Student: The target is a YlxR domain-containing protein, with this sequence: MVRRALPERTCVGCRSRAPARELLRIVAVGDGAGHSLRPDPTRRLPGRGAHVHPDPACFAQAVRRRAFGRALRVTGVPDHGELAKHLDAPTTTSGQPDRTRVASKVGRPT

The starting minibinder is: NEYEYYKREFEYHMRKLNSYPEDPDLDKLTQEADDVLIDGFDYLNEIEEIEEGSSEERRLFRKLERLLSKMEDLMDRIERALQ

Structure prediction before any mutation:
């Protein structure tokens, strides 16, 4: 008799455990020239998988930390364009100035 | 219970790692700890899908034991670096 447990996985974005049904499975696809992240919502694609909450915040955190490539054991920075489109998330590869967080607060001595 | 013991241990270390401040000097150690957590939970997932008490389950528990020792060493090294 197999062990009866709710299947859980770790979100590579926020590094928390959640039921597998709440997370999006992702696989790396590609050739010798590079890899892309492919969403696997039906969990049918073969190979090593990584998991992330299907929301822009966890996606952005995982991209920023390069967590997808490490979890999937691929070298280089995989292309996340297809995954971003699947999540309806903005592509963050083009940098933009962030002018809203400039000043350090006074009252903190050095 | 051996399954629940390892699940609790890896969950504890995951929460503890999440509680540490960000420190660029520790990125390498933190990444090694992340990789150990991923492998540990992958083994726990494998144990969930096999028969309880099987020889395969025993082999996976031995792998978890070695991995937990590595995790504890990494966590000790991270904590020492944070002092």
């Amino acid at each position: 008799m197999v062990r009866r447990a709710l299947p859980e996985r770790t979100c590579v974005g926020c590094r928390s455990r959640a039921p597998a049904r709440e997370l999006l499975r992702i696989v790396a696809v590609g050739d010798g020239a590079g890899h892309s992240l492919r969403p696997d919502p039906t969990r049918r694609l073969p190979g090593r998988g990584a998991h992330v909450h299907p929301d822009p915040a966890c996606f952005a955190q995982a991209v920023r930390r390069r967590a997808f490539g490490r979890a999937l054991r691929v070298t280089g920075v995989p292309d996340h364009g297809e995954l971003a489109k699947h999540l309806d998330a903005p592509t963050t590869t083009s940098g933009q100035p962030d002018r809203t967080r400039v000043a350090s607060k006074v009252g903190r001595p050095t | 219970n051996e399954y629940e013991y390892y699940k609790r241990e890896f969950e504890y270390h995951m929460r503890k790692l999440n509680s540490y401040p960000e420190d660029p000097d520790l990125d390498k150690l933190t990444q090694e700890a992340d990789d150990v957590l991923i492998d540990g939970f992958d083994y726990l997932n494998e144990i969930e899908e096999i028969e309880e008490g099987s020889s395969e389950e025993r082999r996976l528990f031995r792998k978890l034991e070695r991995l937990l020792s590595k995790m504890e060493d990494l966590m000790d090294r991270i904590e020492r670096a944070l002092q």

Tutor: All the structures and binding outcomes we discuss come from computation, and none has been measured.

Student: What happens with F10Y/F41D?

Tutor: This mutant scores above the starting design and becomes the reference. The binder's Phe10 has no lasting contact, whereas Tyr10 hydrogen-bonds to the target's Thr10 and rests against its Arg17. On the binder's second helix, Phe41 only leans on Arg17, while Asp41 forms a salt bridge with it and hydrogen-bonds to Thr10. Polar partners seem to suit this patch, though the mutant cannot tell us which substitution matters more.

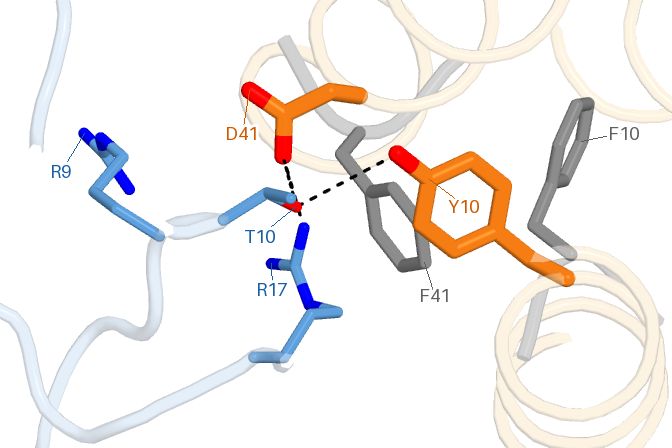
F10Y/F41D near the target's Arg9, Thr10 and Arg17, with old side chains in gray, new ones in orange and target residues in blue. The close-ups each come from a single predicted structure, whose polar contacts are dashed; the discussion ignores those that don't recur across predictions.

Student: How about N45D/E56K?

Tutor: It scores below the reference. Asn45, on the second helix, hydrogen-bonds to the target's Arg9. Asp45 trades that bond for salt bridges with Arg9 and Arg17, and the binder's Tyr10 and Met14 come away from Arg17. Position 56, on the third helix, has no regular contact as either Glu or Lys.

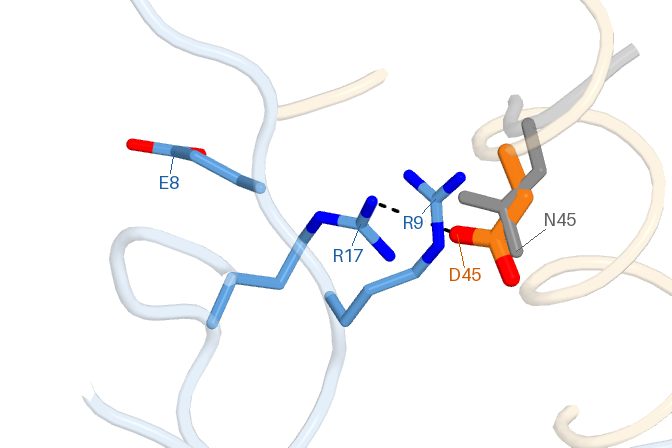
N45D beside the target's Glu8, Arg9 and Arg17.

Student: And I38L?

Tutor: That scores below the reference. Ile38, in the middle of the second helix, sits against the target's Arg70 and Ala71, and so does Leu38. The contacts don't explain the drop, but isoleucine branches closer to the backbone, and that shape may fit better.

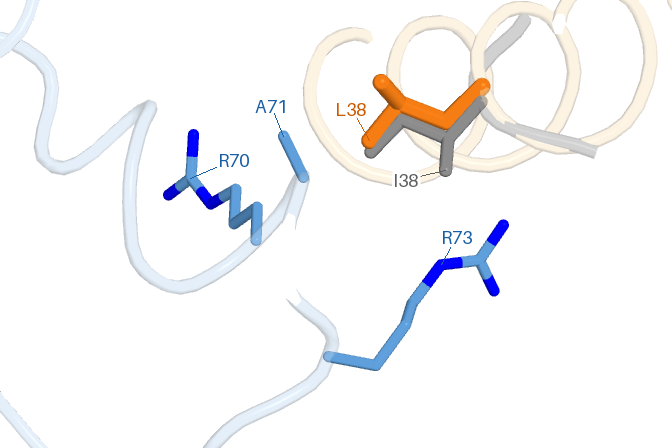
I38L near the target's Arg70, Ala71 and Arg73, with the old binder laid onto the new pose.

Student: What does N45D do alone?

Tutor: It scores below the reference, so E56K isn't needed for a loss. Asp45 again gains both salt bridges and gives up the hydrogen bond to the target's Arg9, while the binder's Tyr10 leaves Arg17. Adding an acid beside arginines evidently doesn't guarantee a gain.

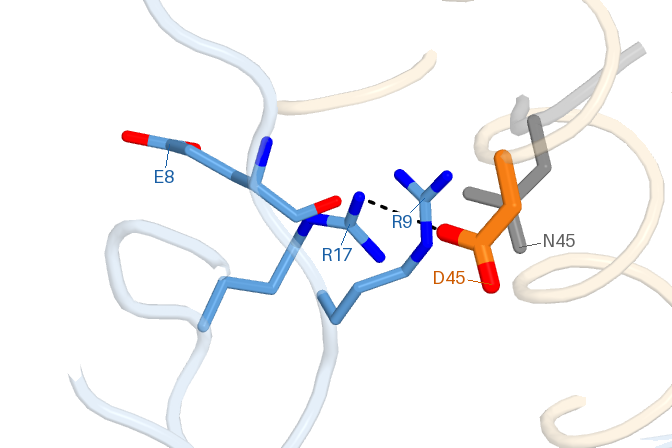
N45D with the target's Glu8, Arg9 and Arg17.

Student: What about N45I?

Tutor: This mutant also scores below the reference. Ile45 still lies against the target's Arg9, but a hydrocarbon side chain cannot hydrogen-bond to it. Aspartate and isoleucine both lose that bond, which suggests it is worth keeping.

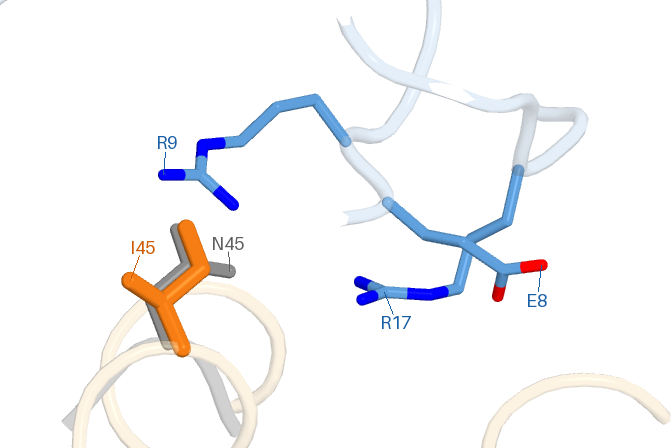
N45I next to the target's Glu8, Arg9 and Arg17.

Student: How does L37S fare?

Tutor: It scores above the reference and takes its place, so Ser37 joins Tyr10 and Asp41. Neither leucine nor serine at this second-helix position touches the target consistently. Elsewhere, the binder's Glu22 settles against the target's Arg64, and Met14 leaves Arg17. The smaller side chain may let the binder sit differently, but no direct contact accounts for the gain.

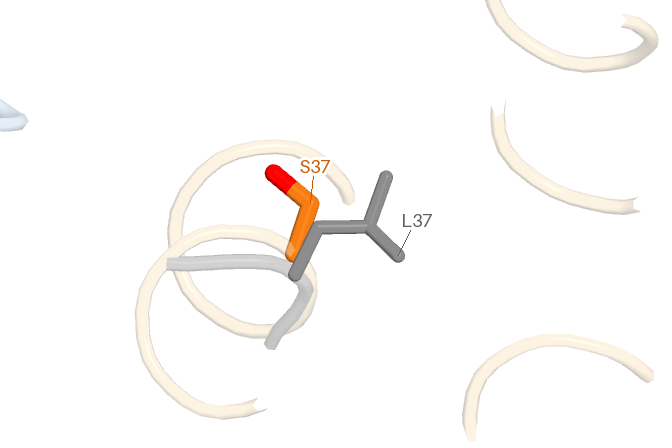
L37S, with no target residue close enough to be drawn.

Student: What does I38L do with Ser37 in place?

Tutor: It scores below the new reference. Leu38 retains the contacts with the target's Arg70 and Ala71. The backbone of the binder's Gln31 gains a hydrogen bond to Arg70, while Glu22 stops resting on Arg64. The preference for isoleucine holds in both backgrounds.

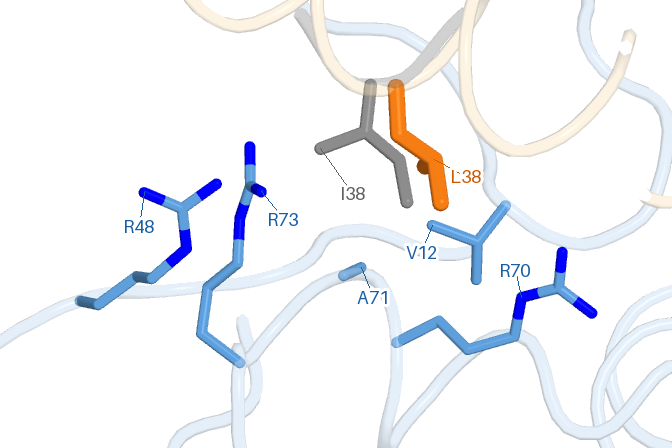
I38L among the target's Val12, Arg48, Arg70, Ala71 and Arg73.

Student: And Y10E/E51V?

Tutor: The pair scores below the reference. Tyr10, on the first helix, lies against the target's Arg17, whereas Glu10 only grazes Arg17 and Thr10. The binder's loop position 51 touches the target's Met1 as either Glu or Val. Losing the ring's broad surface is a plausible cause, though the two effects aren't separated.

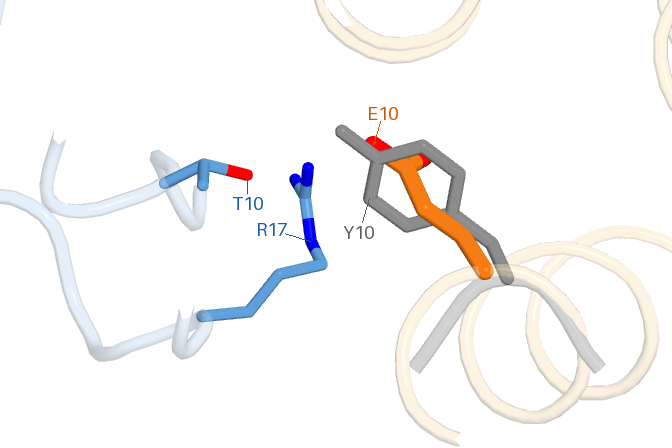
Y10E near the target's Thr10 and Arg17.

Student: What comes of E22R/I38L?

Tutor: It scores below the reference. Glu22, in the loop after the first helix, forms a salt bridge with the target's Arg64. Arg22 has no stable contact, as one might expect between like charges. Leu38 keeps its usual partners, but it already lowers the score alone, so the cost of the charge reversal is uncertain.

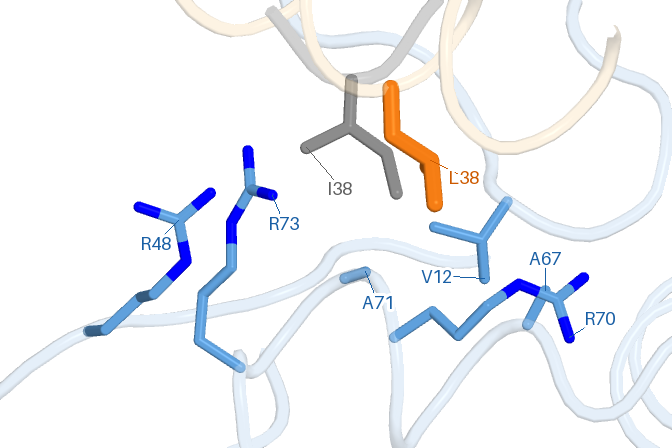
I38L with the target's Ala67, Arg70, Ala71 and Arg73 among the surrounding residues.

Student: How about L44I?

Tutor: This one scores below the reference. Leu44, on the second helix, presses against the target's Arg17, which Ile44 hardly reaches. Leucine carries its branch farther out, and that probably suits this gap. These two isomers are interchangeable at neither 38 nor 44.

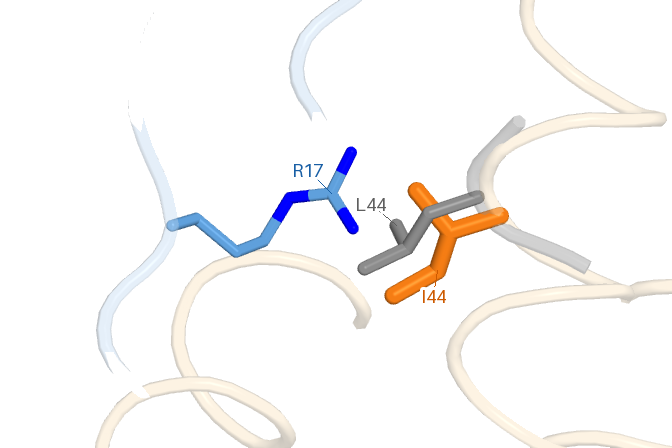
L44I beside the target's Arg17.

Student: What happens with D41F?

Tutor: It scores far below the reference. Asp41 hydrogen-bonds to both the side chain and the backbone of the target's Thr10, and forms a salt bridge with Arg17. Phe41 merely rests on Arg17. The binder's Tyr10 also loses Arg17, and Glu22 loses Arg64. This reversal isolates one substitution from the first mutant and points to Asp41 as a major anchor.

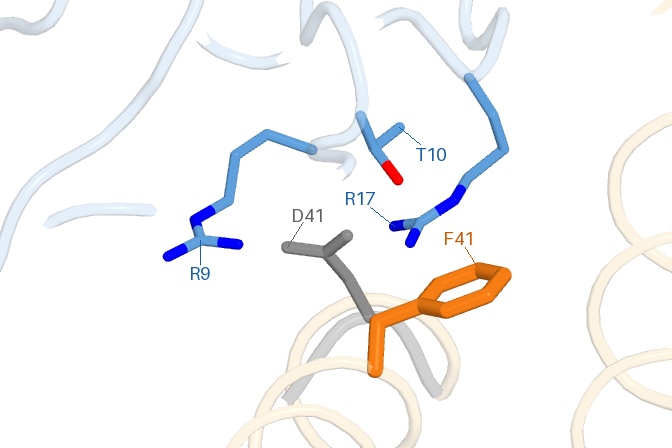
D41F near the target's Arg9, Thr10 and Arg17.

Student: And I38K/I50S?

Tutor: That mutant scores far below the reference. The prediction cannot place it reliably on the target, so there are no new contacts to interpret. In the reference, Ile38 lies against the target's Arg70 and Ala71, while Ile50, in a binder loop, just brushes Met1 and Val2. A lysine among arginines could well be repelled, but I50S may contribute too.

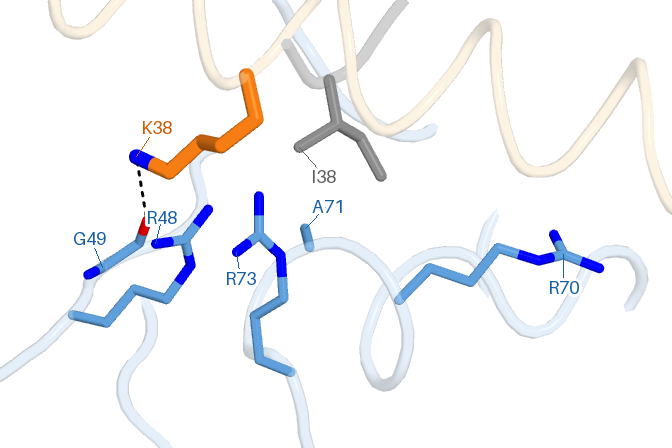
I38K with the target's Arg48, Gly49, Arg70, Ala71 and Arg73.

Student: What about Q31W?

Tutor: It scores below the reference. Gln31, early in the second helix, touches the target's Arg70. Trp31 keeps that contact and adds a hydrogen bond through its backbone. However, the binder's Leu17 leaves Arg15, Glu22 leaves Arg64, and Asn45 loses a hydrogen bond to Arg17. Accommodating the bulky ring may cost more than it brings.

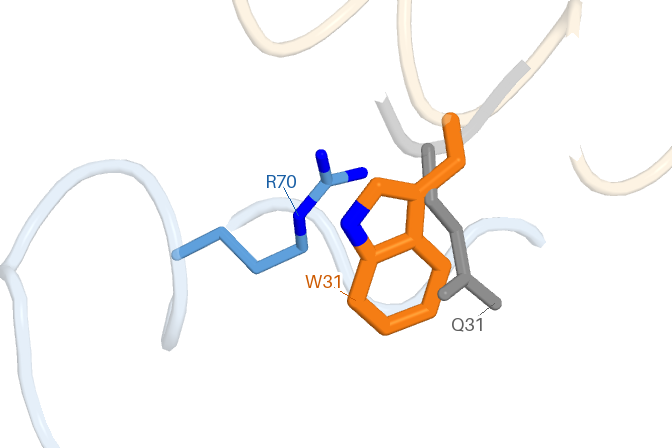
Q31W beside the target's Arg70.

Student: How does N45Q compare?

Tutor: It scores about level with the reference, which keeps Asn45. In this background Asn45 hydrogen-bonds to the target's Arg9 and Arg17, and Gln45 preserves the bond to Arg9. Given the results with aspartate and isoleucine, a neutral amide that bonds to Arg9 seems to matter more than its exact length.

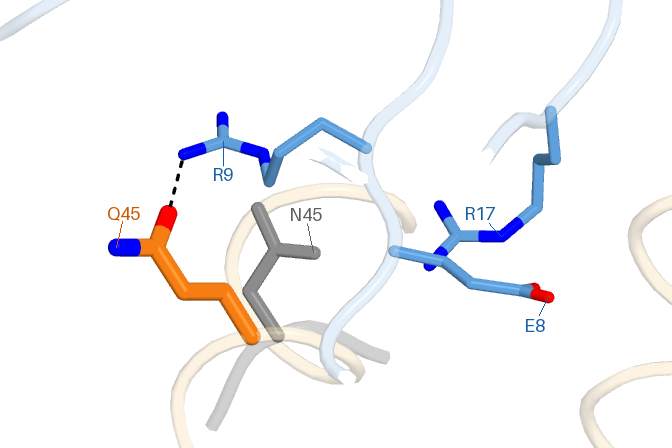
N45Q near the target's Glu8, Arg9 and Arg17.

Student: And L17S?

Tutor: This mutant scores above the reference and replaces it. Leu17, near the end of the binder's first helix, simply leans on the target's Arg15. Ser17 hydrogen-bonds to it through both side chain and backbone. The binder's Asn18 switches a hydrogen bond from Arg15 to the target's Gln61, and Tyr10 regains its bond to Thr10, though some bonds elsewhere disappear. A small hydroxyl group appears to serve Arg15 better than a greasy side chain.

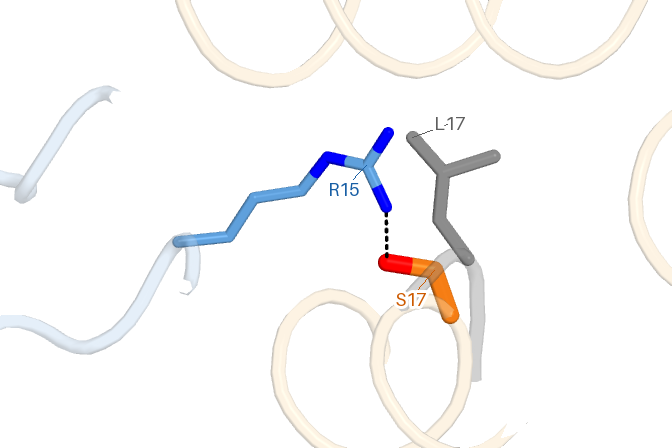
L17S beside the target's Arg15.

Student: What does L26I/I38L give?

Tutor: It scores far below the reference. The binder's loop position 26 has no persistent contact as Leu or Ile, and Leu38 still meets the target's Arg70 and Ala71. Farther off, Tyr10 loses its hydrogen bond to the target's Thr10, and the Ser17 backbone loses its bond to Arg15. The drop exceeds those seen with I38L alone, but both L26I and the Ser17 background are new, so its cause is unclear.

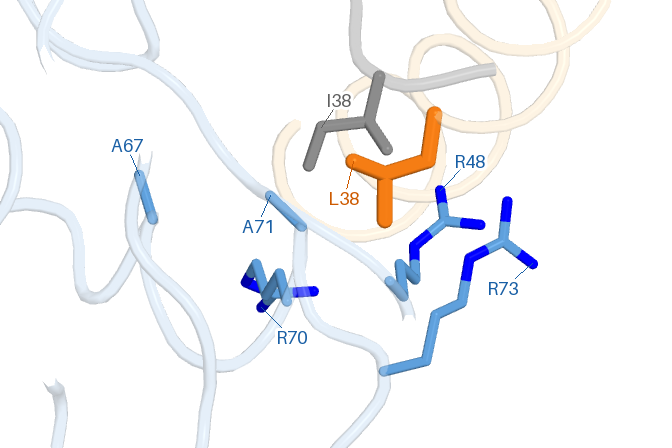
I38L among the target's Arg48, Ala67, Arg70, Ala71 and Arg73.

Student: How about E11N/I38D?

Tutor: The pair scores far below the reference. The binder shifts on the target, with Asp38 leaving Arg70 and Ala71 to touch Arg9 and form a salt bridge with Arg17. On the first helix, Asn11 removes a negative charge near the target's Glu8, but scarcely reaches Arg17, on which Glu11 rests. The binder's Lys7 also loses its salt bridge with Glu8. Losing the hydrophobic contact at 38 may drive the shift, although neither substitution appears alone.

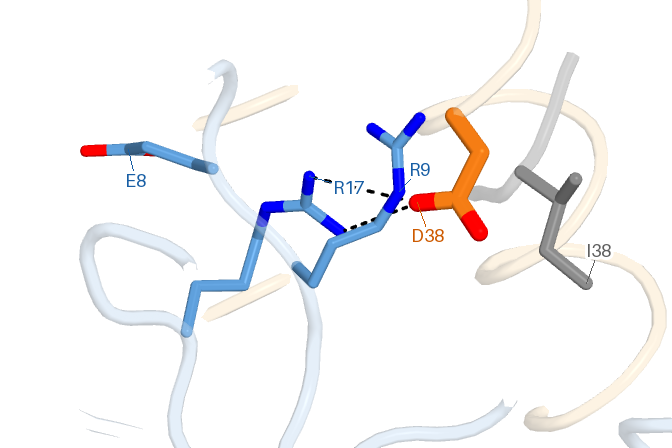
I38D near the target's Glu8, Arg9 and Arg17, with the old binder laid onto the new pose.

Student: Which design is best overall?

Tutor: The one carrying F10Y/L17S/L37S/F41D, which scores far above the start and has a confidently predicted interface. Its sequence is: NEYEYYKREYEYHMRKSNSYPEDPDLDKLTQEADDVSIDGDDYLNEIEEIEEGSSEERRLFRKLERLLSKMEDLMDRIERALQ

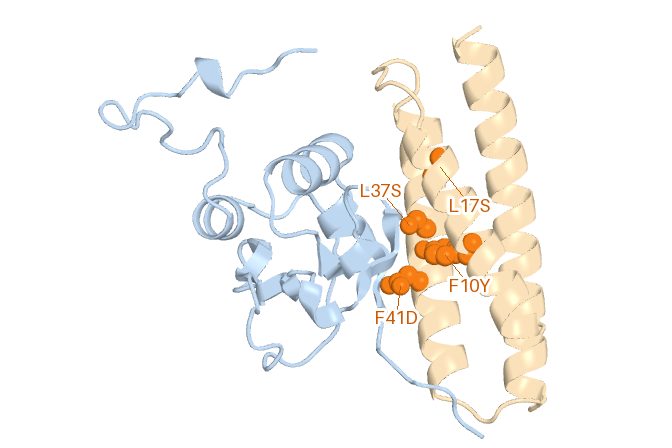
The whole final complex, with the target in pale blue, the binder in pale orange and side chains that differ from the start as orange spheres.

Student: So what does this target want from a binder?

Tutor: The predictions favor an acidic, hydrogen-bonding face against its many arginines. The clearest anchor is the binder's Asp41, which engages the target's Thr10 and Arg17. The binder's Asp34, Asp35, Asp39 and Asp42 pair with arginines at target positions 15, 48, 65, 70 and 73, and Glu22 pairs with Arg64, though none of these acids is changed alone.

Other binder positions call for uncharged side chains. The predictions favor serine at 17 to bond with Arg15, and asparagine or glutamine at 45 to bond with Arg9. They prefer isoleucine at 38 against Arg70 and Ala71, and leucine at 44 against Arg17. Tyr10 also lies on Arg17, though its own contribution is unresolved, and serine beats leucine at 37 for reasons that remain unclear.

The substitutions to avoid, by these predictions, are phenylalanine at 41, tryptophan at 31, aspartate or isoleucine at 45, and swapping the isomers at 38 or 44. Charges at 38 look risky too, though they appear only in double mutants. Even on this positive surface, an extra salt bridge may not repay the hydrogen bond or close fit it displaces.